The starting design was a nanobody of 124 residues, modelled against a HAD domain-containing protein from Polynucleobacter. It sat with CDR2 along a short stretch of the target and part of its framework against a neighboring loop. None of the binders described here was made or assayed, so every structure and every effect on binding is a prediction.

Target sequence: MASQPSKKLLFLDFDGVLHPTSAHGQGLLSKAPLLEAITDEDCRIILSTSWRFQYSLEELCAKLPEKVSIKVIGMTGAPYIGKHSRYYEIISYVSQLDCKPVQWRALDDAYWEFPVGCPELIRCNPNTGITEREISLLNGWLGTSSQVPAL

Starting nanobody, numbered sequentially along the chain, as is the target: QVKLEESGGGLVQAGGSLRLSCAASERLSDSSIMAWFRQAPGAEREFVAVIGWRTGNTYYADSVKGRFTISRDNAKVTVYLQMNNLKREDTAVYFCAVLPISSRFGAYSYFDYWGQGTQVTVSS

The two are predicted to dock like this:
């Protein structure tokens, strides 16, 4: 049992998560409003998307619904080249935090970028992007904070 | 198919400067990402710097921050690496790489095309 509350971070990919990988134009980020249903006021979002190479943090936040963007506190940094690259980009971000322990989850369709069976990965279907299923998984996790497990 | 040609490598004394260039054979989409990597003898290839083609947003490895600057010229389809205050540990073959569109592929998911490399040697 943890001796004190831990920070909960959501690492958020865009392609295949906030829209299907087939999306273009106005279909981009079409699923982002579903994230407004996140119930934990203390959850924070880190952008783990490759869009970070094309847009500033401010520009990325402006593309998200306001209720989502107010939770965004940063983005992952330099690309990792090698096996499980997305995972190590996330671990690099977490390793630099002053507040530990940290719990985190990733919304990502690129399961090959994570270790097999990674418990922190909420694997998204790239053909649809997120649905209420992923939101339910997130809210279930957020309800478990640093206390006893819930159903 | 994009072909990449690096130039500007050479021998330089510690504390000196070099500027590397990498020209692409074709126009790149706005979603393209261009980067520099390096590989010392017997080592794995390591990330140096990356730039987004549309915005010019940059990221650097910790080992080169403040000394190296990546930039691009969209009209010439060329990326540059200005290397200042060079150290012996910067000695490596420097590779240019490009991802012409956002990629979701495996271990090399960011970069599909690589140049032949240009040698940088920093003498004491």
């Amino acid at each position: 049992m943890a001796s004190q509350p831990s920070k909960k971070l959501l690492f958020l990919d865009f392609d295949g998560v906030l829209h299907p990988t087939s999306a273009h134009g106005q279909g981009l980020l079409s699923k982002a409003p579903l994230l407004e249903a996140i119930t934990d006021e203390d959850c924070r979002i880190i952008l783990s998307t490759s869009w970070r190479f094309q847009y500033s943090l401010e520009e990325l936040c402006a593309k998200l619904p306001e209720k989502v963007s107010i939770k965004v506190i940063g983005m992952t940094g330099a690309p990792y080249i090698g096996k499980h690259s997305r995972y190590y980009e996330i671990i690099s971000y977490v390793s630099q935090l002053d507040c530990k322990p940290v719990q985190w989850r990733a919304l990502d369709d690129a399961y090959w970028e994570f270790p097999v069976g990674c418990p922190e990965l909420i694997r998204c279907n790239p053909n649809t992007g997120i649905t209420e299923r992923e939101i339910s998984l997130l809210n279930g996790w957020l309800g478990t904070s640093s206390q006893v497990p819930a159903l | 198919q994009v072909k990449l040609e690096e130039s500007g490598g050479g021998l330089v004394q510690a504390g000196g400067s070099l500027r590397l260039s990498c020209a692409a054979s074709e126009r790149l989409s706005d979603s393209s990402i261009m980067a520099w990597f390096r590989q010392a003898p017997g080592a794995e290839r390591e990330f140096v710097a990356v730039i987004g083609w549309r915005t010019g947003n940059t990221y650097y490895a910790d080992s080169v921050k403040g000394r190296f600057t990546i930039s691009r010229d969209n009209a010439k389809v060329t990326v540059y690496l200005q290397m200042n205050n060079l150290k012996r540990e910067d000695t490596a073959v420097y590779f240019c790489a490009v991802l012409p569109i956002s990629s979701r592929f495996g271990a090399y998911s960011y970069f599909d095309y690589w140049g032949q490399g240009t040698q940088v040697t920093v003498s004491s």

The nanobody's Ile33, Val50, Tyr59 and Tyr110 gathered around the target's Phe53. Its CDR2 residues 52, 54, 55 and 57 made hydrogen bonds to the target backbone from Phe53 to Tyr55, while framework residues Phe37 and Phe47 covered the target's Ala78, Pro79 and Ile81. Each variant was built on and compared with the best design at the time, called the parent sequence. All edits were to the nanobody.

According to the structural model, Tyr59Glu in CDR2 decreased binding to the target. The tyrosine had lain against the target's Arg52, Phe53 and Gly77 and hydrogen bonded to the Arg52 backbone. With glutamate, the complex could not be modelled reliably. A charged side chain was probably a poor substitute for a broad ring, even with an arginine nearby.

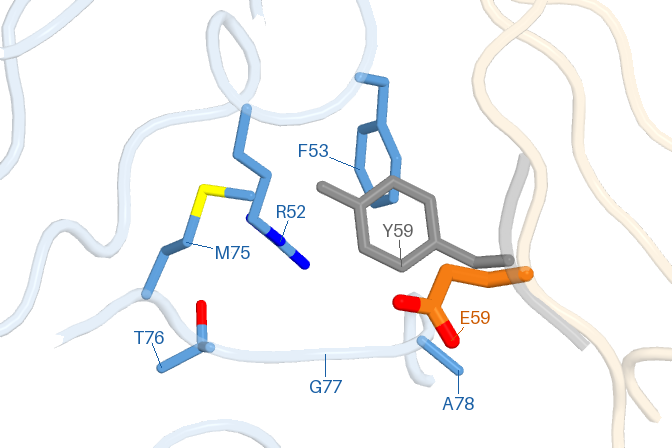
Tyr59Glu beside the target's Arg52, Phe53 and Gly77, with the old side chain in gray, the new one in orange and target residues in blue. Throughout, dashed lines are the polar contacts of just the one model drawn; only those that persist from model to model count as bonds in the text.

The variant with Asp30Tyr, Val50Tyr, Gly52Arg and Tyr110Lys was evaluated against the parent sequence, and its predicted binding was worse. No dependable placement emerged. Val50 and Tyr110 had both touched the target's Phe53, and Gly52 had formed a backbone hydrogen bond with it. Large side chains at 50 and 52 may have crowded this close approach, though no edit was tested alone.

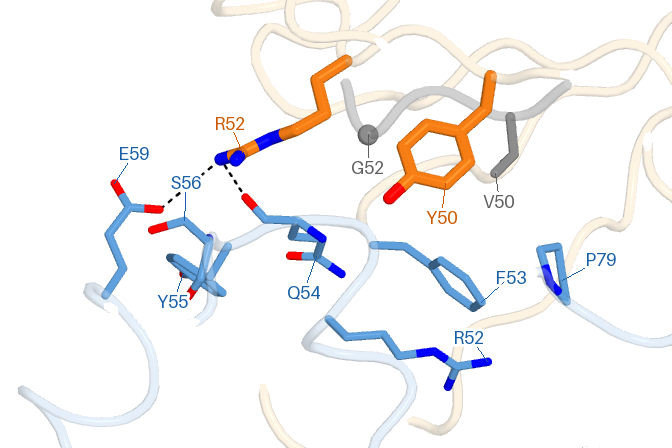
Gly52Arg and Val50Tyr near the target's Phe53, Gln54 and Pro79.

As far as predicted binding went, Ser31Asn, Thr58Ala, Ala107Pro and Ser109Asp were together neutral. Residue 31 in CDR1 kept its hydrogen bond to the target's Gln54, which used the backbone and so needed no particular side chain. The other positions had no lasting contacts beforehand, and Pro107 only grazed the target's Gly82. The parent sequence was retained.

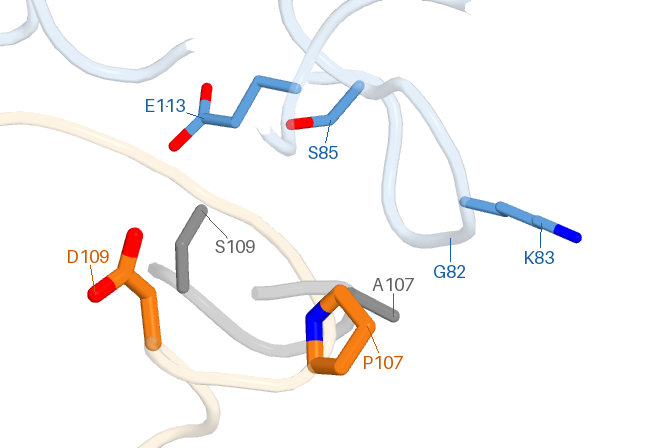
Ala107Pro and Ser109Asp near the target's Gly82, Lys83, Ser85 and Glu113.

Per the model, binding after Tyr59Phe, Ser102Val, Arg104His and Ala107Val moved upward. Phe59 lacked the hydroxyl that had bonded to the target's Arg52 backbone, but kept the ring contacts and added the target's Ala78. In CDR3, Val102 settled against the target's Ser50, His104 against its Asp15 and Val107 against its Trp112, where contact had been faint or absent.

The nanobody also shifted, letting its Asn57 bond to the target's Arg52 backbone and its Tyr108 reach the target's Phe53. A closer fit of CDR3 may have contributed, but the credit could not be divided. All four edits entered the parent sequence.

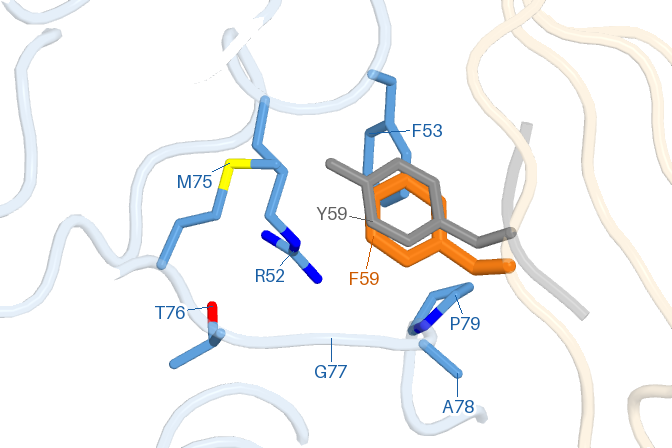
Tyr59Phe among the target's Arg52, Phe53, Gly77 and Ala78.

With Ser31Asn, Phe59Tyr, His104Arg and Phe105Tyr, the binder was predicted to hold the target less firmly. Tyr59 recovered the hydrogen bond to the target's Arg52 backbone, Arg104 reached the target's Thr21 as well as Asp15, and Tyr105 met the target's Trp112. Residue 31 stayed marginal. These added contacts did not explain the decline, and the edits were dropped.

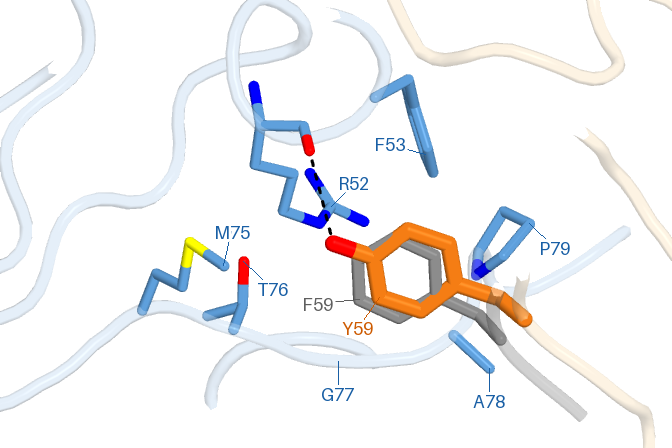
Phe59Tyr beside the target's Arg52, Phe53 and Met75 to Pro79.

Due to Thr55Asn and Tyr108His, the modelled interaction was reinforced. In CDR2, Thr55 had rested against the target's Gln54 and Tyr55, whereas the asparagine amide hydrogen bonded to the target's Gln54 backbone and Glu59. In CDR3, Tyr108 had bonded to the target's Arg52 and touched Phe53 and Pro79, but His108 merely brushed the target's Gly82 and Lys83.

Meanwhile the nanobody's Phe59 gained contact with the target's Met75, and its Phe105 with the target's Trp112. Either the new polar bonds or a resettling of CDR3 could have been responsible. Both edits were carried forward.

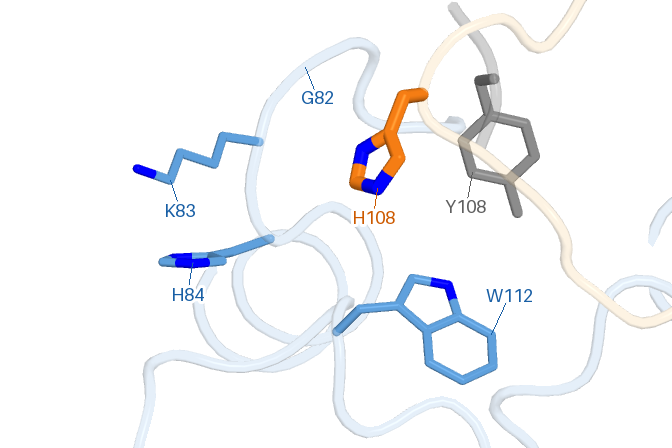
Tyr108His near the target's Gly82, Lys83 and His84, with the old binder laid onto the new pose.

According to the model, Ser31Tyr with Arg54Asn decreased binding. Residue 31 kept its backbone bond to the target's Gln54. Arg54 in CDR2 had lain along the target's Tyr55 and formed a salt bridge with the target's Glu59, and the short, neutral asparagine did neither. New backbone bonds to Gln54 from the nanobody's Asn54 and Ser32 apparently did not compensate, so the parent sequence stood.

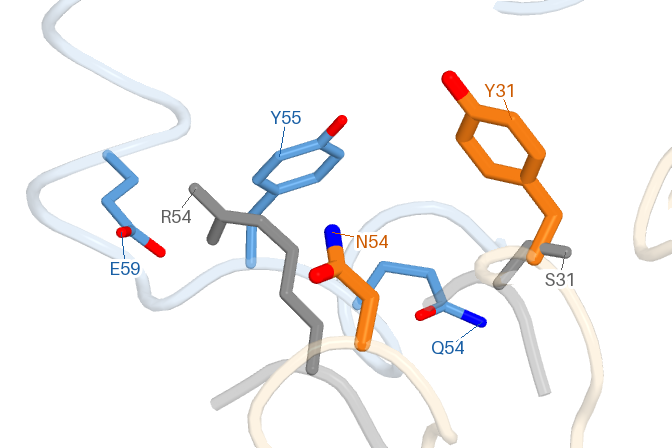
Arg54Asn and Ser31Tyr beside the target's Gln54, Tyr55 and Glu59.

The variant carrying Phe59Ser, Phe105Glu, Val107Leu and His108Trp was compared with the parent sequence, and its computed binding was far worse. The model found no trustworthy arrangement of the complex. Serine could hardly cover the target surface that Phe59 had spanned, from Arg52 and Phe53 across to Ala78. That was a plausible cause, although the three CDR3 edits, including removal of the ring beside the target's Trp112, may have shared in it.

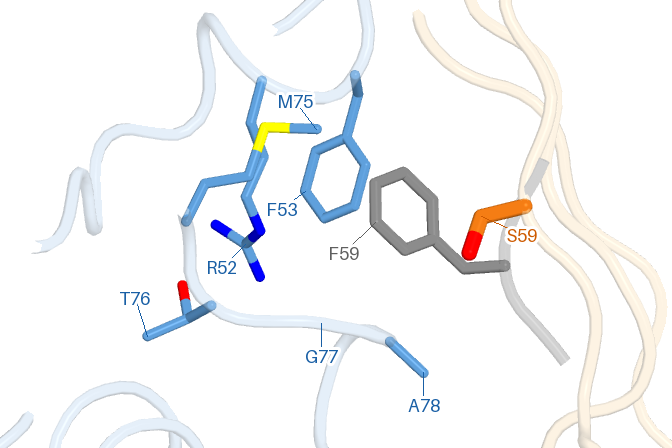
Phe59Ser beside the target's Arg52, Phe53 and Met75 to Ala78.

For predicted binding, Pro100Leu in CDR3 was beneficial. Neither proline nor leucine made a steady contact with the target, yet the nanobody's Asp30 gained a backbone bond to the target's Gln54, and its Arg54 came to rest against that same residue. Proline restricts the backbone, so replacing it may have let the loops settle differently. Leu100 joined the parent sequence.

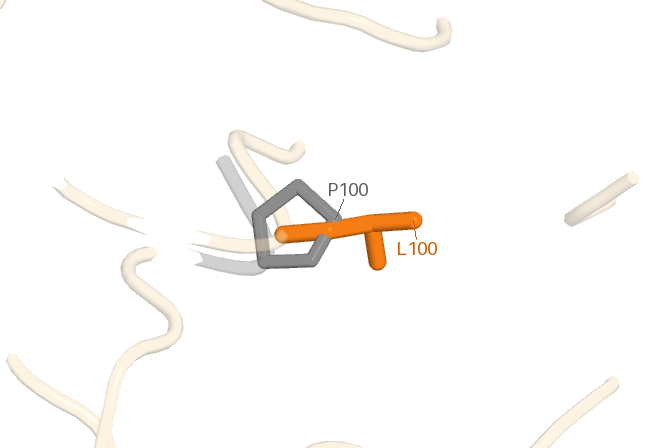
Pro100Leu, with no target residue close enough to be drawn.

Per the model, binding after Phe59Trp, Phe105Leu, Ser109Ala and Phe111Met moved sharply downward. Trp59 touched the same target residues as phenylalanine had, Leu105 lost the target's Trp112, and positions 109 and 111 contributed little before or after. The nanobody's Asn55 exchanged its bond to the target's Glu59 for contacts along Arg52 to Tyr55, its Phe47 left the target's Pro79, and its Asp30 lost the target's Gln54. The larger indole may have displaced its neighbors. None of these edits was kept.

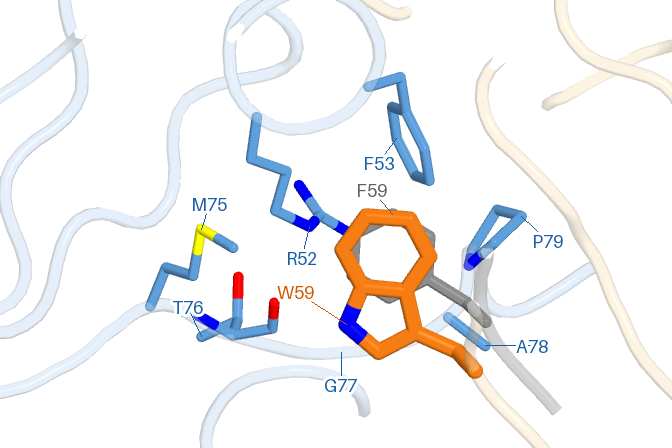
Phe59Trp among the target's Arg52, Phe53, Gly77 and Ala78.

With Ser31Gly, Val50Tyr, Phe105Leu and Gly106Glu, the modelled binder held the target much less firmly. Tyr50 kept the target's Phe53 but lost Pro79, while Leu105 left the target's Trp112 and, like Glu106, only skimmed the target's Asp15. The nanobody moved, gaining contacts with the target's Pro79 and Ile81 but breaking the salt bridge from its Arg54. Bulk at 50, or a carboxylate brought near Asp15, could have driven the shift. The parent sequence was unchanged.

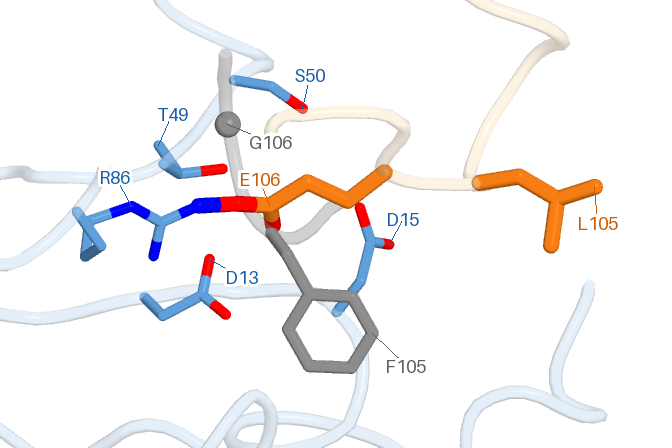
Phe105Leu and Gly106Glu near the target's Asp15, Ser50 and Arg86, with the old binder laid onto the new pose.

Due to Asp30Lys, Arg54Gly, Asn57Val and Val107Ile, the predicted interaction was severely undermined. Gly54 gave up everything the arginine had done at the target's Gln54, Tyr55 and Glu59. Val57 had no amide to bond to the target backbone at Arg52 and Tyr55, and residue 30 lost its bond to the target's Gln54. Ile107 added contact with the target's Pro79, but this seemed a poor trade for the polar network of CDR2, and the variant was set aside.

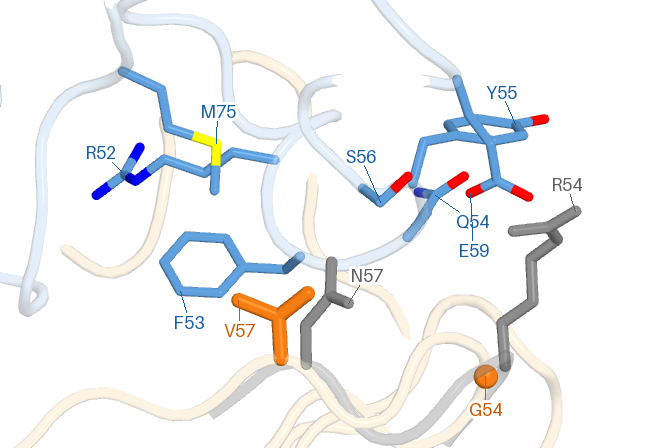
Asn57Val and Arg54Gly along the target's Arg52 to Ser56 and Glu59.

According to the model, Ser31Gly with Phe105Asp left binding essentially unaffected. Residue 31 remained at the fringe of the target's Gln54. Asp105 lost the ring contact with the target's Trp112, while the nanobody's His108 gained a hydrogen bond to the target's Glu113. The Trp112 contact thus appeared dispensable, or at least replaceable. Neither edit was adopted.

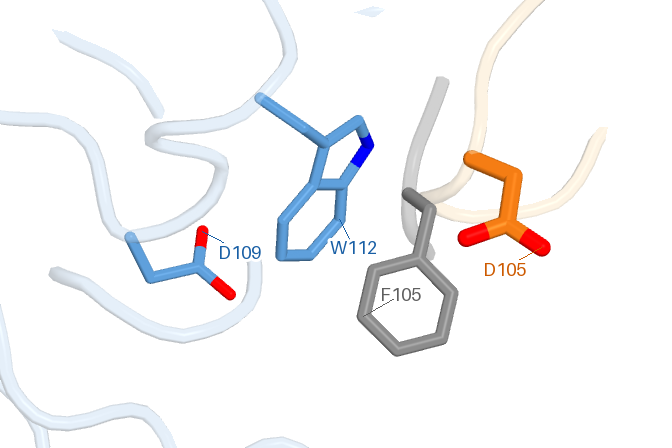
Phe105Asp near the target's Trp112 and Asp109.

The variant with His104Arg and Val107Ser was set against the parent sequence, and its predicted binding was about equivalent. Arg104 lost the histidine's contact with the target's Asp15, and Ser107 left the target's Phe53 to lie loosely by Ser85 and Glu113. Evidently neither original contact was essential here, though the parent sequence kept both residues.

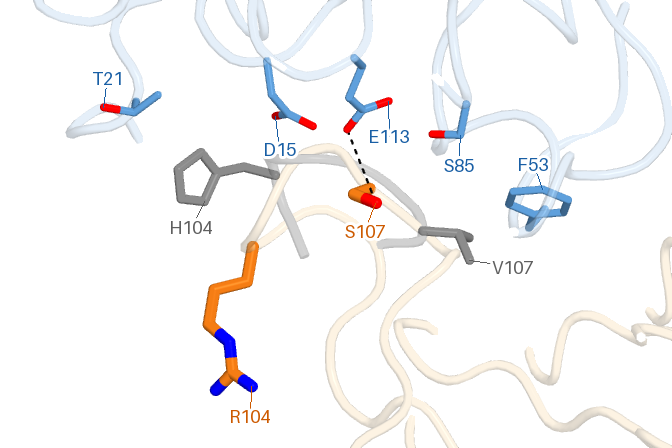
Val107Ser and His104Arg with the target's Asp15, Thr21, Phe53, Ser85 and Glu113.

In terms of computed binding, Asn55Thr, Phe105Tyr, Ser109Asp and Tyr110Asp were together beneficial. Restoring Thr55 gave up the hydrogen bond to the target's Glu59, which suggested that bond was not required. Tyr105 stayed against the target's Trp112, Asp109 moved into closer contact with the target's Ile81, and His108 bonded to the target's Glu113. Residue 110 had no steady partner before or after. The gain may have come from a better seated CDR3, and all four edits passed into the parent sequence.

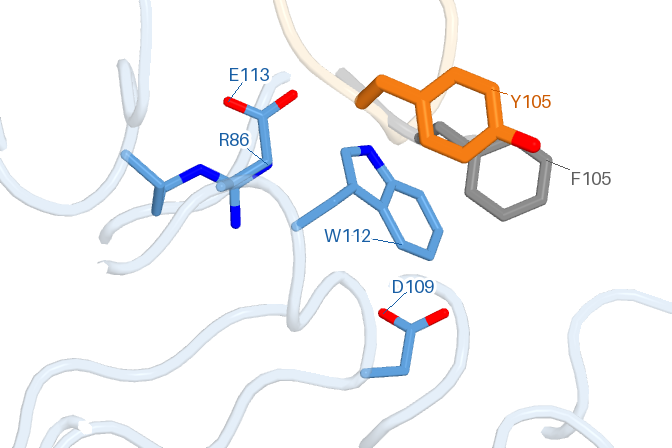
Phe105Tyr near the target's Trp112, Glu113 and Arg86.

Per the model, binding after Asp30Gln in CDR1 moved neither up nor down to any clear degree. Residue 30 lost its backbone bond to the target's Gln54, but the adjacent Ser31 formed one instead, which probably compensated. The nanobody's Arg54 also eased away from the target's Gln54. The parent sequence kept Asp30.

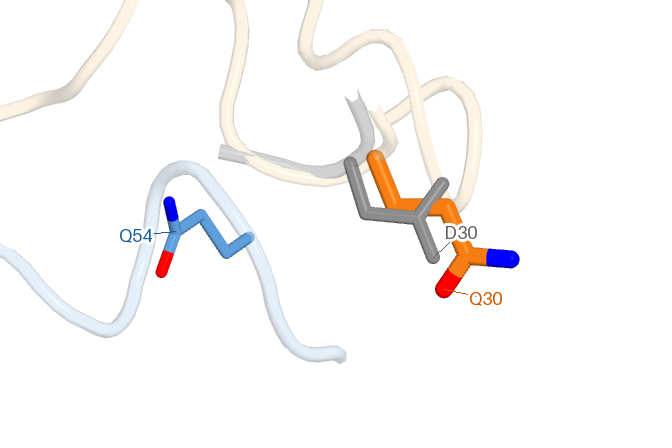
Asp30Gln beside the target's Gln54.

With Arg54Leu, Phe59Tyr, Tyr105Arg and Gly106Asp, the binder was expected to hold the target far less firmly. Leu54 still touched the target's Tyr55 but could supply neither the salt bridge to Glu59 nor the hydrogen bond to the Gln54 backbone. Tyr59 bonded to the target's Arg52 backbone but lost Met75. Arg105 left the target's Trp112, Asp106 only grazed it, and the nanobody's Val107 and Asp109 withdrew from the target's Pro79 and Ile81. Losses in both CDR2 and CDR3 probably added up, and the edits were discarded.

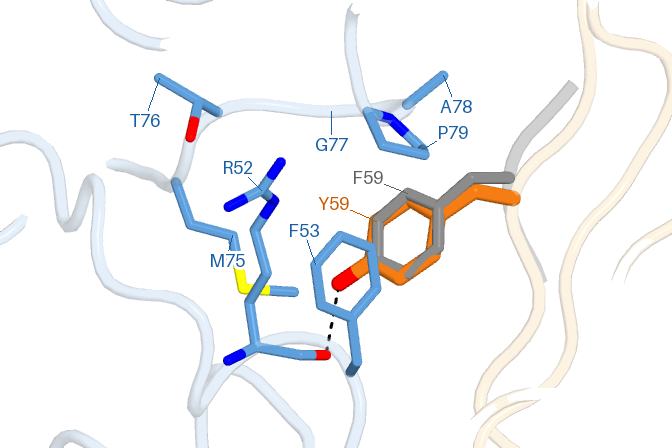
Phe59Tyr with the target's Arg52, Phe53, Met75 and Gly77.

Due to Asp30Ser, Ser31Gly, His104Arg and Val107Lys, the modelled interaction was greatly undermined. The CDR1 contacts hardly changed. Arg104 left the target's Asp15 and Thr21, and Lys107 left its Phe53 and Pro79. The nanobody shifted, breaking the backbone bond between its Ser103 and the target's Ser50. Gly31 and Arg104 had each appeared in a neutral variant, so suspicion fell on a long, charged lysine at a nonpolar patch, although this was not isolated. The parent sequence was retained.

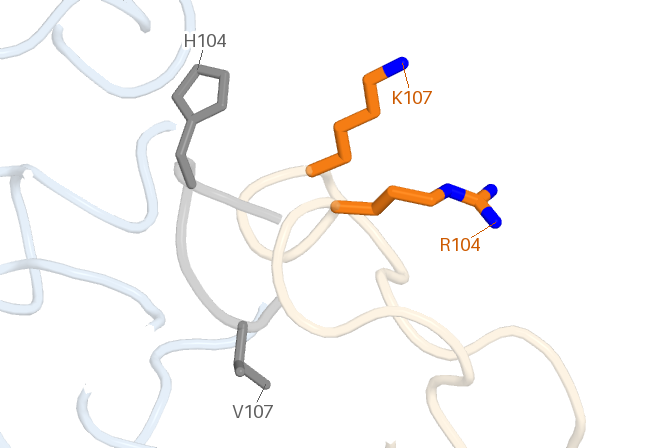
Val107Lys and His104Arg, with the old binder laid onto the new pose and no target residue close enough to be drawn.

The best design overall was the parent sequence formed by adding Asn55Thr, Phe105Tyr, Ser109Asp and Tyr110Asp. It differed from the start by Tyr59Phe, Pro100Leu, Ser102Val, Arg104His, Phe105Tyr, Ala107Val, Tyr108His, Ser109Asp and Tyr110Asp. Its predicted binding was far better than the starting design's, and its interface was modelled with confidence.

Final sequence: QVKLEESGGGLVQAGGSLRLSCAASERLSDSSIMAWFRQAPGAEREFVAVIGWRTGNTFYADSVKGRFTISRDNAKVTVYLQMNNLKREDTAVYFCAVLLIVSHYGVHDDFDYWGQGTQVTVSS

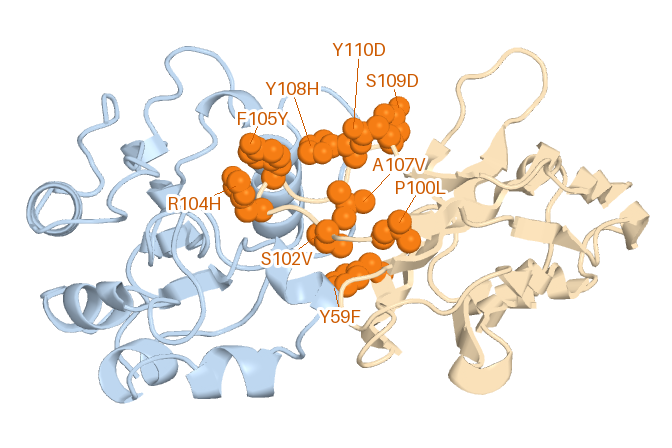
The whole final complex, with the target in pale blue, the binder in pale orange and side chains that differ from the start as orange spheres.

The predictions favored a nonpolar cover over the target's Phe53 and Met75 to Ile81, supplied by the nanobody's Phe59, Val50, Val102 and Val107 together with framework Phe37 and Phe47. Beside it, they favored a long, positive Arg54 reaching the target's Glu59 and an amide at 57 bonding to the target backbone. In CDR3, the favored design had leucine rather than proline at 100, His108 bonding to the target's Ser85 and Glu113, and Asp109 against the target's Ile81. CDR1 positions 30 and 31, and CDR3 positions 104 and 105, tolerated some substitution.

The predictions disfavored glutamate at 59, and every variant that replaced Phe59 or Arg54 fared worse. So did those with bulk at 50 or 52, valine at 57, an acidic residue at 106 or lysine at 107. Apart from Tyr59Glu, these warnings came from combined edits and were correspondingly less certain.